Engineer: The binder covers a patch formed by the target's N-terminal tail, the short helix after it and several nearby loops. The target is hydroxymethylglutaryl-CoA reductase from an Anaerolineae bacterium, and the design is a 67-residue minibinder.

Target sequence: MPKVPAFLLKKLYVKDSLRATDDGFSLTIKNTLAPGTITHVRAVVLDGQEIAVERIAIGRGENQRPAVRITPQTPFIFNLNEEAQVWVKGTRLTAGRHQLLVKVTTKEVGDLDIPVEDEYRE

Starting design: QEEEEEEEEEALLEYLQELREALRRGARRRRRRAQIRFYYRLYRSVARMLYEKRRRRRKRKKEEEEQ

In silico complex, binder last:
Amino acid sequence: MPKVPAFLLKKLYVKDSLRATDDGFSLTIKNTLAPGTITHVRAVVLDGQEIAVERIAIGRGENQRPAVRITPQTPFIFNLNEEAQVWVKGTRLTAGRHQLLVKVTTKEVGDLDIPVEDEYRE
Amino acid sequence: QEEEEEEEEEALLEYLQELREALRRGARRRRRRAQIRFYYRLYRSVARMLYEKRRRRRKRKKEEEEQ
Repeated sequence: MPKVPAFLLKKLYVKDSLRATDDGFSLTIKNTLAPGTITHVRAVVLDGQEIAVERIAIGRGENQRPAVRITPQTPFIFNLNEEAQVWVKGTRLTAGRHQLLVKVTTKEVGDLDIPVEDEYRE
Repeated sequence: QEEEEEEEEEALLEYLQELREALRRGARRRRRRAQIRFYYRLYRSVARMLYEKRRRRRKRKKEEEEQ
């Protein structure tokens, strides 16, 4: 089965969704590709710096799930056309351009690295 | 800008063809139904993206001819 190419994975990111939060920042991913089952969050890489999974949560609207609790037994189901937020704690974004990599593992196709590039304004 | 759109269109078409072939092989091998379902839905999403991209290009060219 062919890999999902990066240019398609880039389309998952919702442009202009980098937001400051009380203790960090968040971004939004919308599933425009295919229904998926996330069984593991491996990391978020921010501008080349890996953020430990303990500082990451995934959520829909206001409901956050600690990324460490996403397992094959209790996966994060991500249906077509659903939006989800990735929350990062303990790191504030500076104004300017940022590159992120949201690294997840799915039941259907294994590891996916979702590239995010966007401008953040304070 | 037009070059980037043409490159993306070519990548979409190439990947669509890869998906079509992979789905044909997967049906013969009767591999994991959940994975086949995923790639079928992905195929439809990629096809829609290609269709919409081509539709927008035709609309732009028609508008340019009217000017």

Analyst: Every structure and outcome here is a computed prediction, not a measurement. The binder's first helix lies along the target's tail and reaches target Phe7, Leu8 and Lys11. Its second helix also meets the tail, and covers the target loops carrying Leu33 to Pro35, Glu108 and Val109.

Engineer: Suppose I claim that the A22T candidate binds better than the starting design. Agree or disagree?

Analyst: Disagree; it's predicted to be about equal. In the first helix, alanine and the larger threonine both rest against target Met1 and Pro2, while binder Tyr15 loses its contact with that proline. The starting design remains the running best.

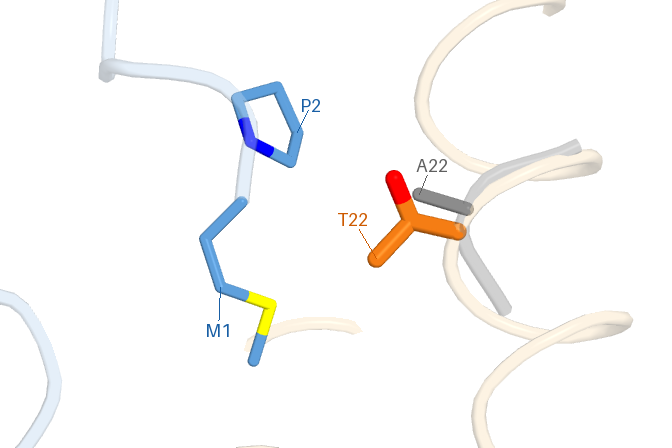
A22T beside target Met1 and Pro2, with the old side chain gray, the new one orange and target residues blue. In every panel, a dashed line is a polar contact in that particular model; some don't hold up in repeat predictions, and the text doesn't count them.

Engineer: Would Y15E be a step backward?

Analyst: Yes, predicted binding worsens sharply. Binder Tyr15 lies against target Pro2, Lys3, Pro5 and Leu8, and hydrogen-bonds to the backbone of that lysine. Glutamate only grazes target Pro2. A charged side chain probably cannot replace a broad ring on this largely nonpolar surface.

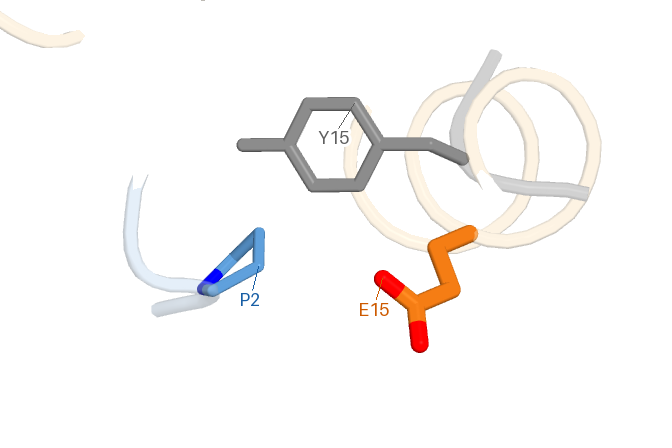
Y15E near target Pro2, with the old binder laid onto the new pose.

Engineer: Is the combination of Y39F, S45D and M49L an upgrade?

Analyst: No, a large predicted downgrade. These second-helix positions ordinarily meet the target's tail and Val109, its Leu33 and its Lys11, respectively. The candidate cannot be placed reliably on the target, so there are no new contacts to interpret, and no single change can take the blame.

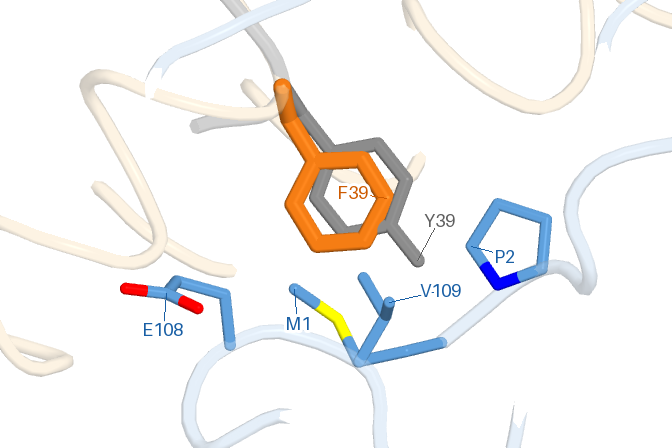
Y39F with target Met1, Pro2, Glu108 and Val109.

Engineer: Is binding gained or reduced with L19V?

Analyst: Neither; it's essentially unchanged in the prediction. Leucine and valine at this first-helix position both just brush target Pro2. Binder Ala22 slips off that proline at no evident cost.

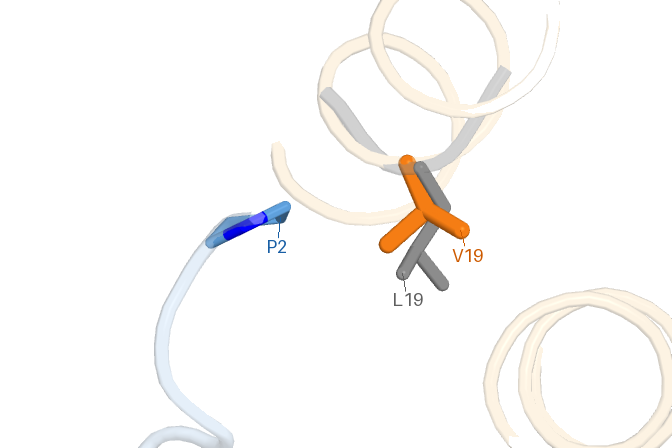
L19V next to target Pro2.

Engineer: Say Y39M is a better binder than the running best. Do you agree?

Analyst: I disagree; modelled binding is about equal. Binder Tyr39 touches target Met1, Pro2 and Val109 and hydrogen-bonds to the proline's backbone, whereas methionine keeps only Met1. Some contacts elsewhere go too, but binder Tyr15 now bonds to the target's Pro2 backbone, binder Glu18 reaches that proline, and binder Phe38 reaches target Met1. That rearrangement may compensate.

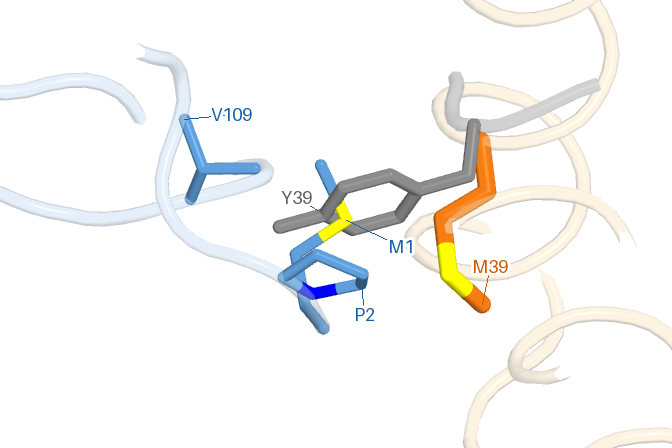
Y39M among target Met1, Pro2 and Val109.

Engineer: Would I36L set this binder back?

Analyst: No, the prediction is more like standing still. Either isomer at this second-helix position only skims target Met1. Binder Phe38 loses its contact with target Val4, apparently without consequence.

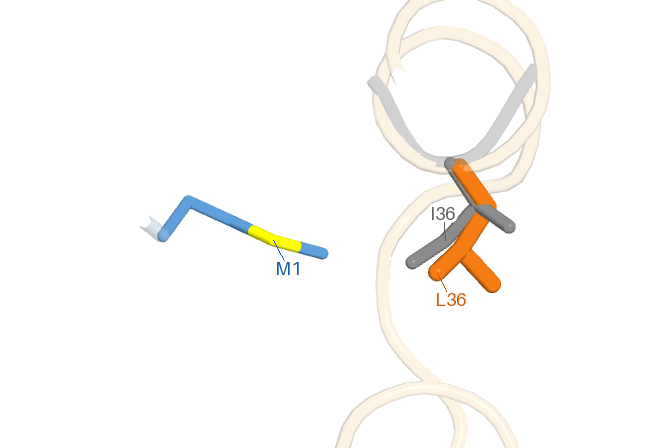
I36L alongside target Met1.

Engineer: Do L12M, R41K and S45E together make an upgrade?

Analyst: No, a steep downgrade in computed binding. Binder position 12 still meets target Phe7, but lysine at 41 keeps only target Pro35, where arginine also covers Ala34. Glutamate at 45 stays against target Leu33 without serine's hydrogen bond to its backbone, and binder Tyr39 no longer leans on target Pro2. The missing bond is a plausible cause, though its effect isn't isolated.

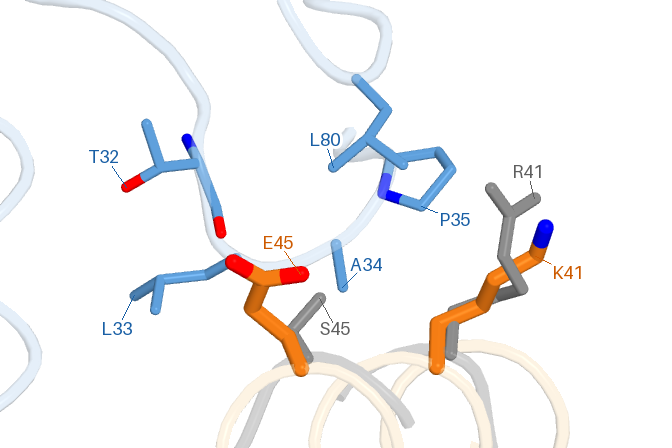
R41K and S45E with target Thr32, Leu33, Ala34, Pro35 and Leu80.

Engineer: Does Q35V gain or lose binding?

Analyst: It gains, by the prediction, and becomes the running best. Binder Gln35, in the second helix, contacts target Met1 and hydrogen-bonds to the backbone of target Glu108. The smaller, nonpolar valine hardly reaches either, so the contacts don't explain the improvement.

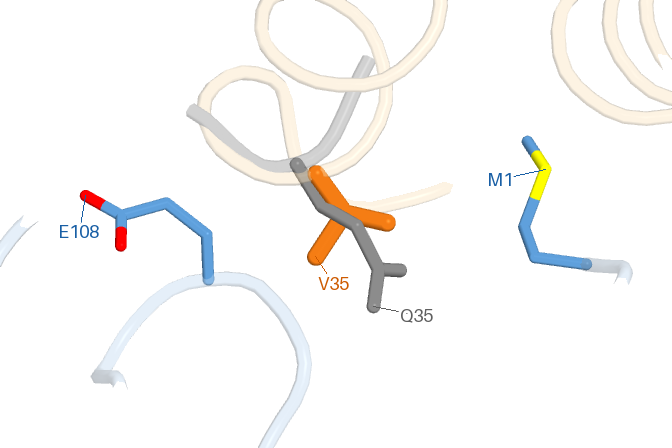
Q35V near target Met1 and Glu108.

Engineer: My claim is that adding M49I beats the running best. Agree or disagree?

Analyst: Disagree; the two are expected to bind about equally. Methionine and isoleucine both lie against target Lys11, and either nonpolar side chain presumably suits the hydrocarbon part of that lysine. Methionine stays.

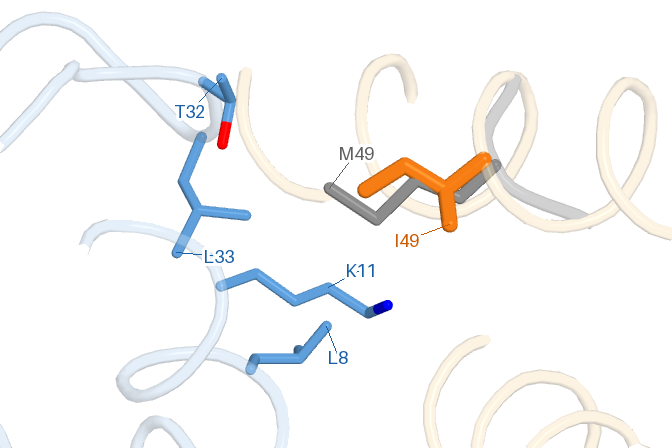
M49I with target Leu8, Lys11, Thr32 and Leu33.

Engineer: Would R31K be a move backward?

Analyst: No, predicted binding stands about still. Arg31, in the binder's loop, rests on target Met1, while lysine finds no lasting contact. The arginine's contact therefore seems to contribute little.

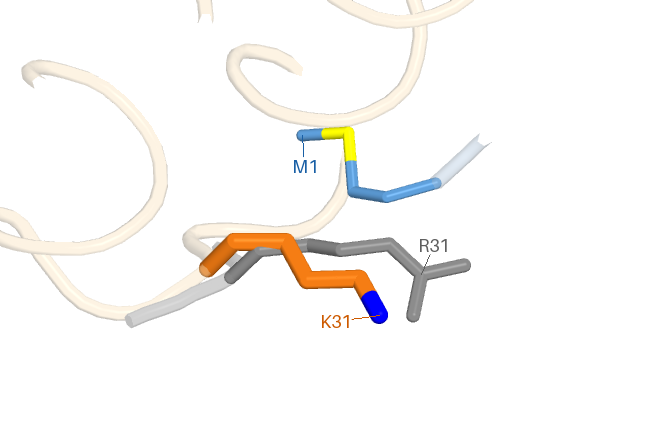
R31K and target Met1.

Engineer: Is F38Y an upgrade?

Analyst: No, more of a sidegrade, as modelled. Binder Phe38 sits between target loops, against Ala34, Glu108 and Val109. Tyrosine preserves those contacts and adds target Pro35. The shared aromatic ring probably does the work, and phenylalanine is retained.

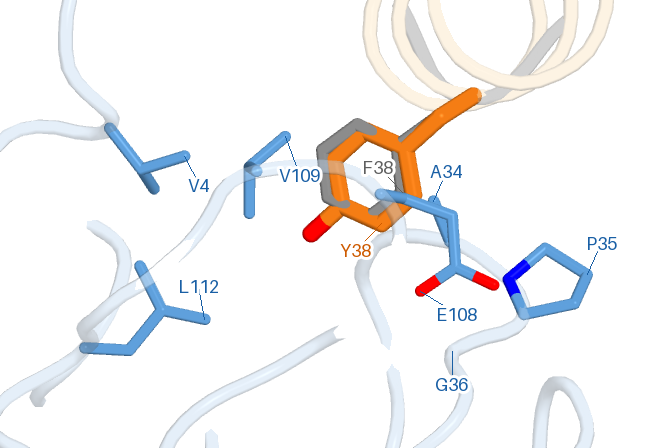
F38Y amid target Val4, Ala34, Pro35, Glu108 and Val109.

Engineer: Is binding gained or reduced with L12D, A34V and Y39G?

Analyst: Greatly reduced, in the prediction. Aspartate at binder position 12 gives up leucine's packing against target Phe7, and the salt bridge from binder Glu8 to target Lys11 disappears. Glycine at 39 loses nearly all of tyrosine's contacts. Valine at 34 meets target Glu108 more fully than alanine, and binder Leu19 and Phe38 gain contact with the tail. Stripping nonpolar surface from both helices likely outweighs these gains, though the changes can't be separated.

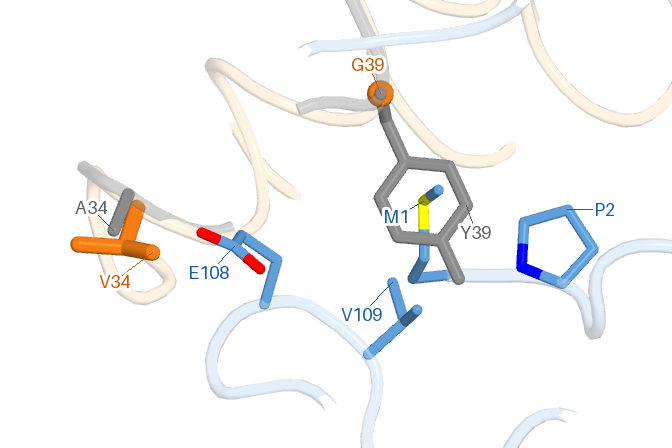
Y39G and A34V with target Met1, Pro2, Glu108 and Val109.

Engineer: Take the claim that L19F, I36V and F38V improve on the running best. Do you agree?

Analyst: I disagree; this candidate is predicted to bind far worse. In the running best, binder Leu19 and Ile36 are on the fringe of the target's tail, while binder Phe38 bridges its loops. Losing that ring is a reasonable suspect, but the changes come together and yield no trustworthy bound arrangement to inspect.

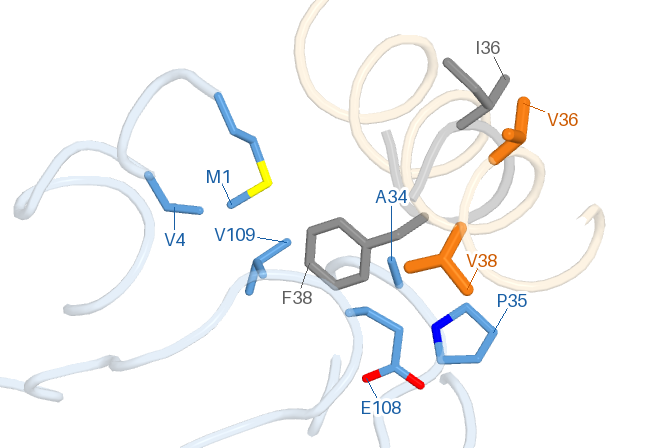
F38V and I36V with target Met1, Val4, Ala34, Pro35, Glu108 and Val109.

Engineer: Would R31W be a step backward?

Analyst: No, a predicted step forward, and it joins Q35V in the running best. Like arginine, tryptophan in this loop lies against target Met1, but its broad ring may suit the nonpolar methionine better. Meanwhile, binder Glu18 picks up contact with target Pro2 as binder Tyr15 loses it.

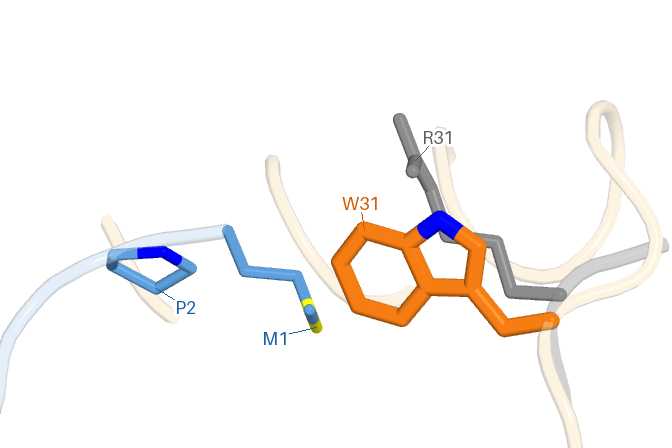
R31W beside target Met1 and Pro2.

Engineer: Does A11M count as an upgrade?

Analyst: No, a sidegrade in computed binding. Binder Ala11, in the first helix, already touches target Phe7. The longer methionine does the same and finds no new partner, so alanine stays.

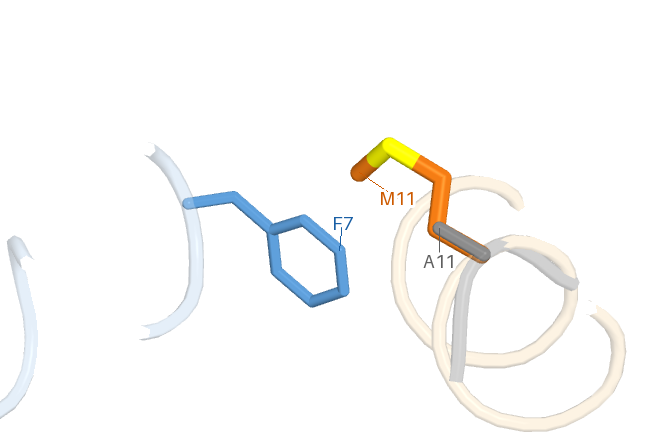
A11M next to target Phe7.

Engineer: Does binding rise or fall with L42A?

Analyst: It's predicted to fall. Both leucine and alanine at this second-helix position contact target Leu33, but a methyl group probably fills the nonpolar space less well. Binder Met49 also shifts from target Lys11 to Leu8, and binder Glu18 leaves target Pro2.

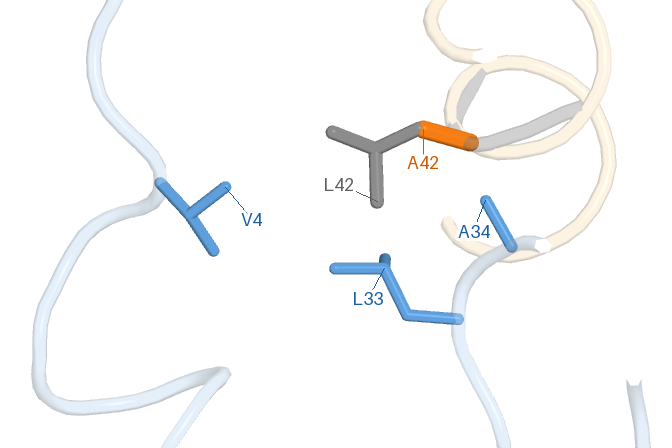
L42A with target Val4, Leu33 and Ala34.

Engineer: Suppose I say S45T binds better than the running best. Agree or disagree?

Analyst: Disagree; the prediction puts them about level. Threonine keeps serine's contact with target Leu33 and the hydrogen bond to its backbone, while binder Met49 adds target Leu8. Either small hydroxyl side chain seems to serve, and serine is carried forward.

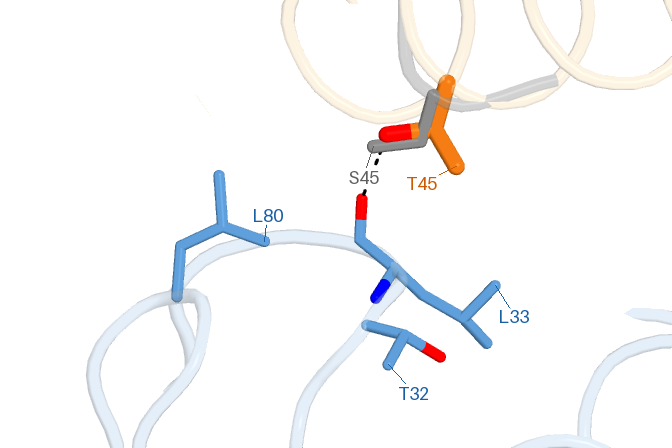
S45T near target Thr32, Leu33 and Leu80.

Engineer: Would F38R set the design back?

Analyst: Yes, modelled binding worsens greatly. Binder Phe38 now touches target Val4, Ala34, Glu108 and Val109, and arginine retains only Glu108. Binder Trp31 leaves target Met1, binder Tyr39 loses its backbone hydrogen bond, and binder Tyr15 moves its own from target Lys3 to Pro2. Despite the nearby glutamate, this site appears to prefer a ring to a positive charge.

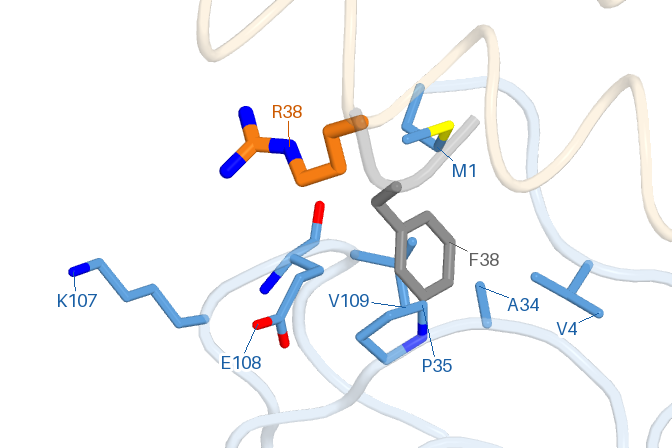
F38R among target Val4, Ala34, Pro35, Lys107, Glu108 and Val109.

Engineer: Is the candidate with A34D, R41N and R57I an upgrade?

Analyst: Yes, a predicted upgrade, and all three enter the running best. Where binder Ala34 scarcely reaches target Glu108, aspartate forms a salt bridge with target Lys107, though it also sits near the glutamate's like charge. Asparagine at 41 keeps arginine's contacts with target Ala34 and Pro35, and binder position 57 has no stable contact before or after. The salt bridge may help, but no change is tested alone.

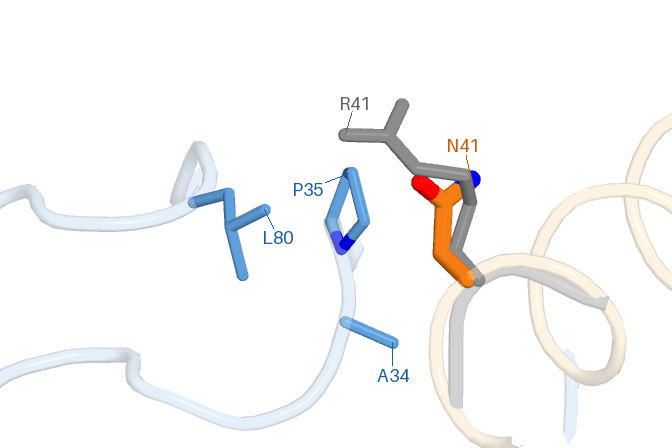
R41N with target Ala34, Pro35 and Leu80.

Engineer: Which design is best overall?

Analyst: That one, carrying R31W, A34D, Q35V, R41N and R57I. It is predicted to bind far better than the start, with a confidently modelled interface. In it, binder Arg32 also hydrogen-bonds to the backbone of target Lys107, and binder Ser45 to that of target Thr32 as well as Leu33.

Final design: QEEEEEEEEEALLEYLQELREALRRGARRRWRRDVIRFYYNLYRSVARMLYEKRRRIRKRKKEEEEQ

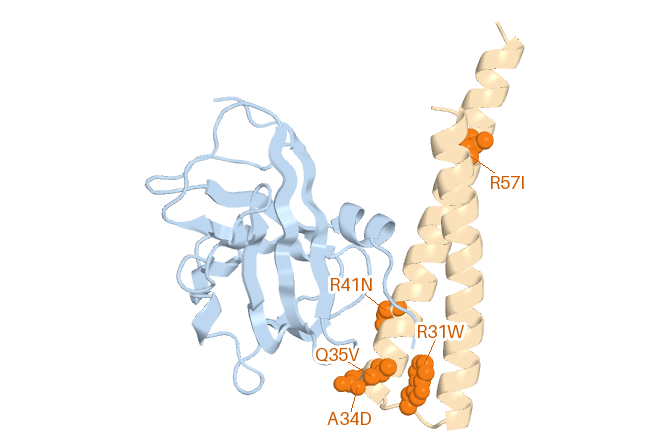
The whole final complex, with the target pale blue, the binder pale orange and side chains that differ from the start as orange spheres.

Engineer: So what does this target want from a binder?

Analyst: The predictions favor aromatic rings on its nonpolar patches: binder Tyr15 along the target's tail, Trp31 against target Met1, and phenylalanine or tyrosine at 38 between target Ala34 and Val109. At target Leu33, they favor leucine over alanine at binder position 42, plus serine or threonine at 45 to bond with the backbone. Binder position 39 accepts tyrosine or methionine, and valine is favored over glutamine at 35 for unclear reasons. Aspartate at binder position 34, facing target Lys107, is supported only together with R41N and R57I.

Engineer: And what should a design avoid?

Analyst: The predictions go against glutamate at binder position 15, arginine at 38 and alanine at 42. Acidic residues at 12 or 45, valine at 38 and glycine at 39 are suspect too, though each appears only in a combination. Modest changes at 11, 19, 22, 36 and 49 make little computed difference alone, so the priority is to preserve the rings, the nonpolar packing and the small hydroxyl beside the target's backbone.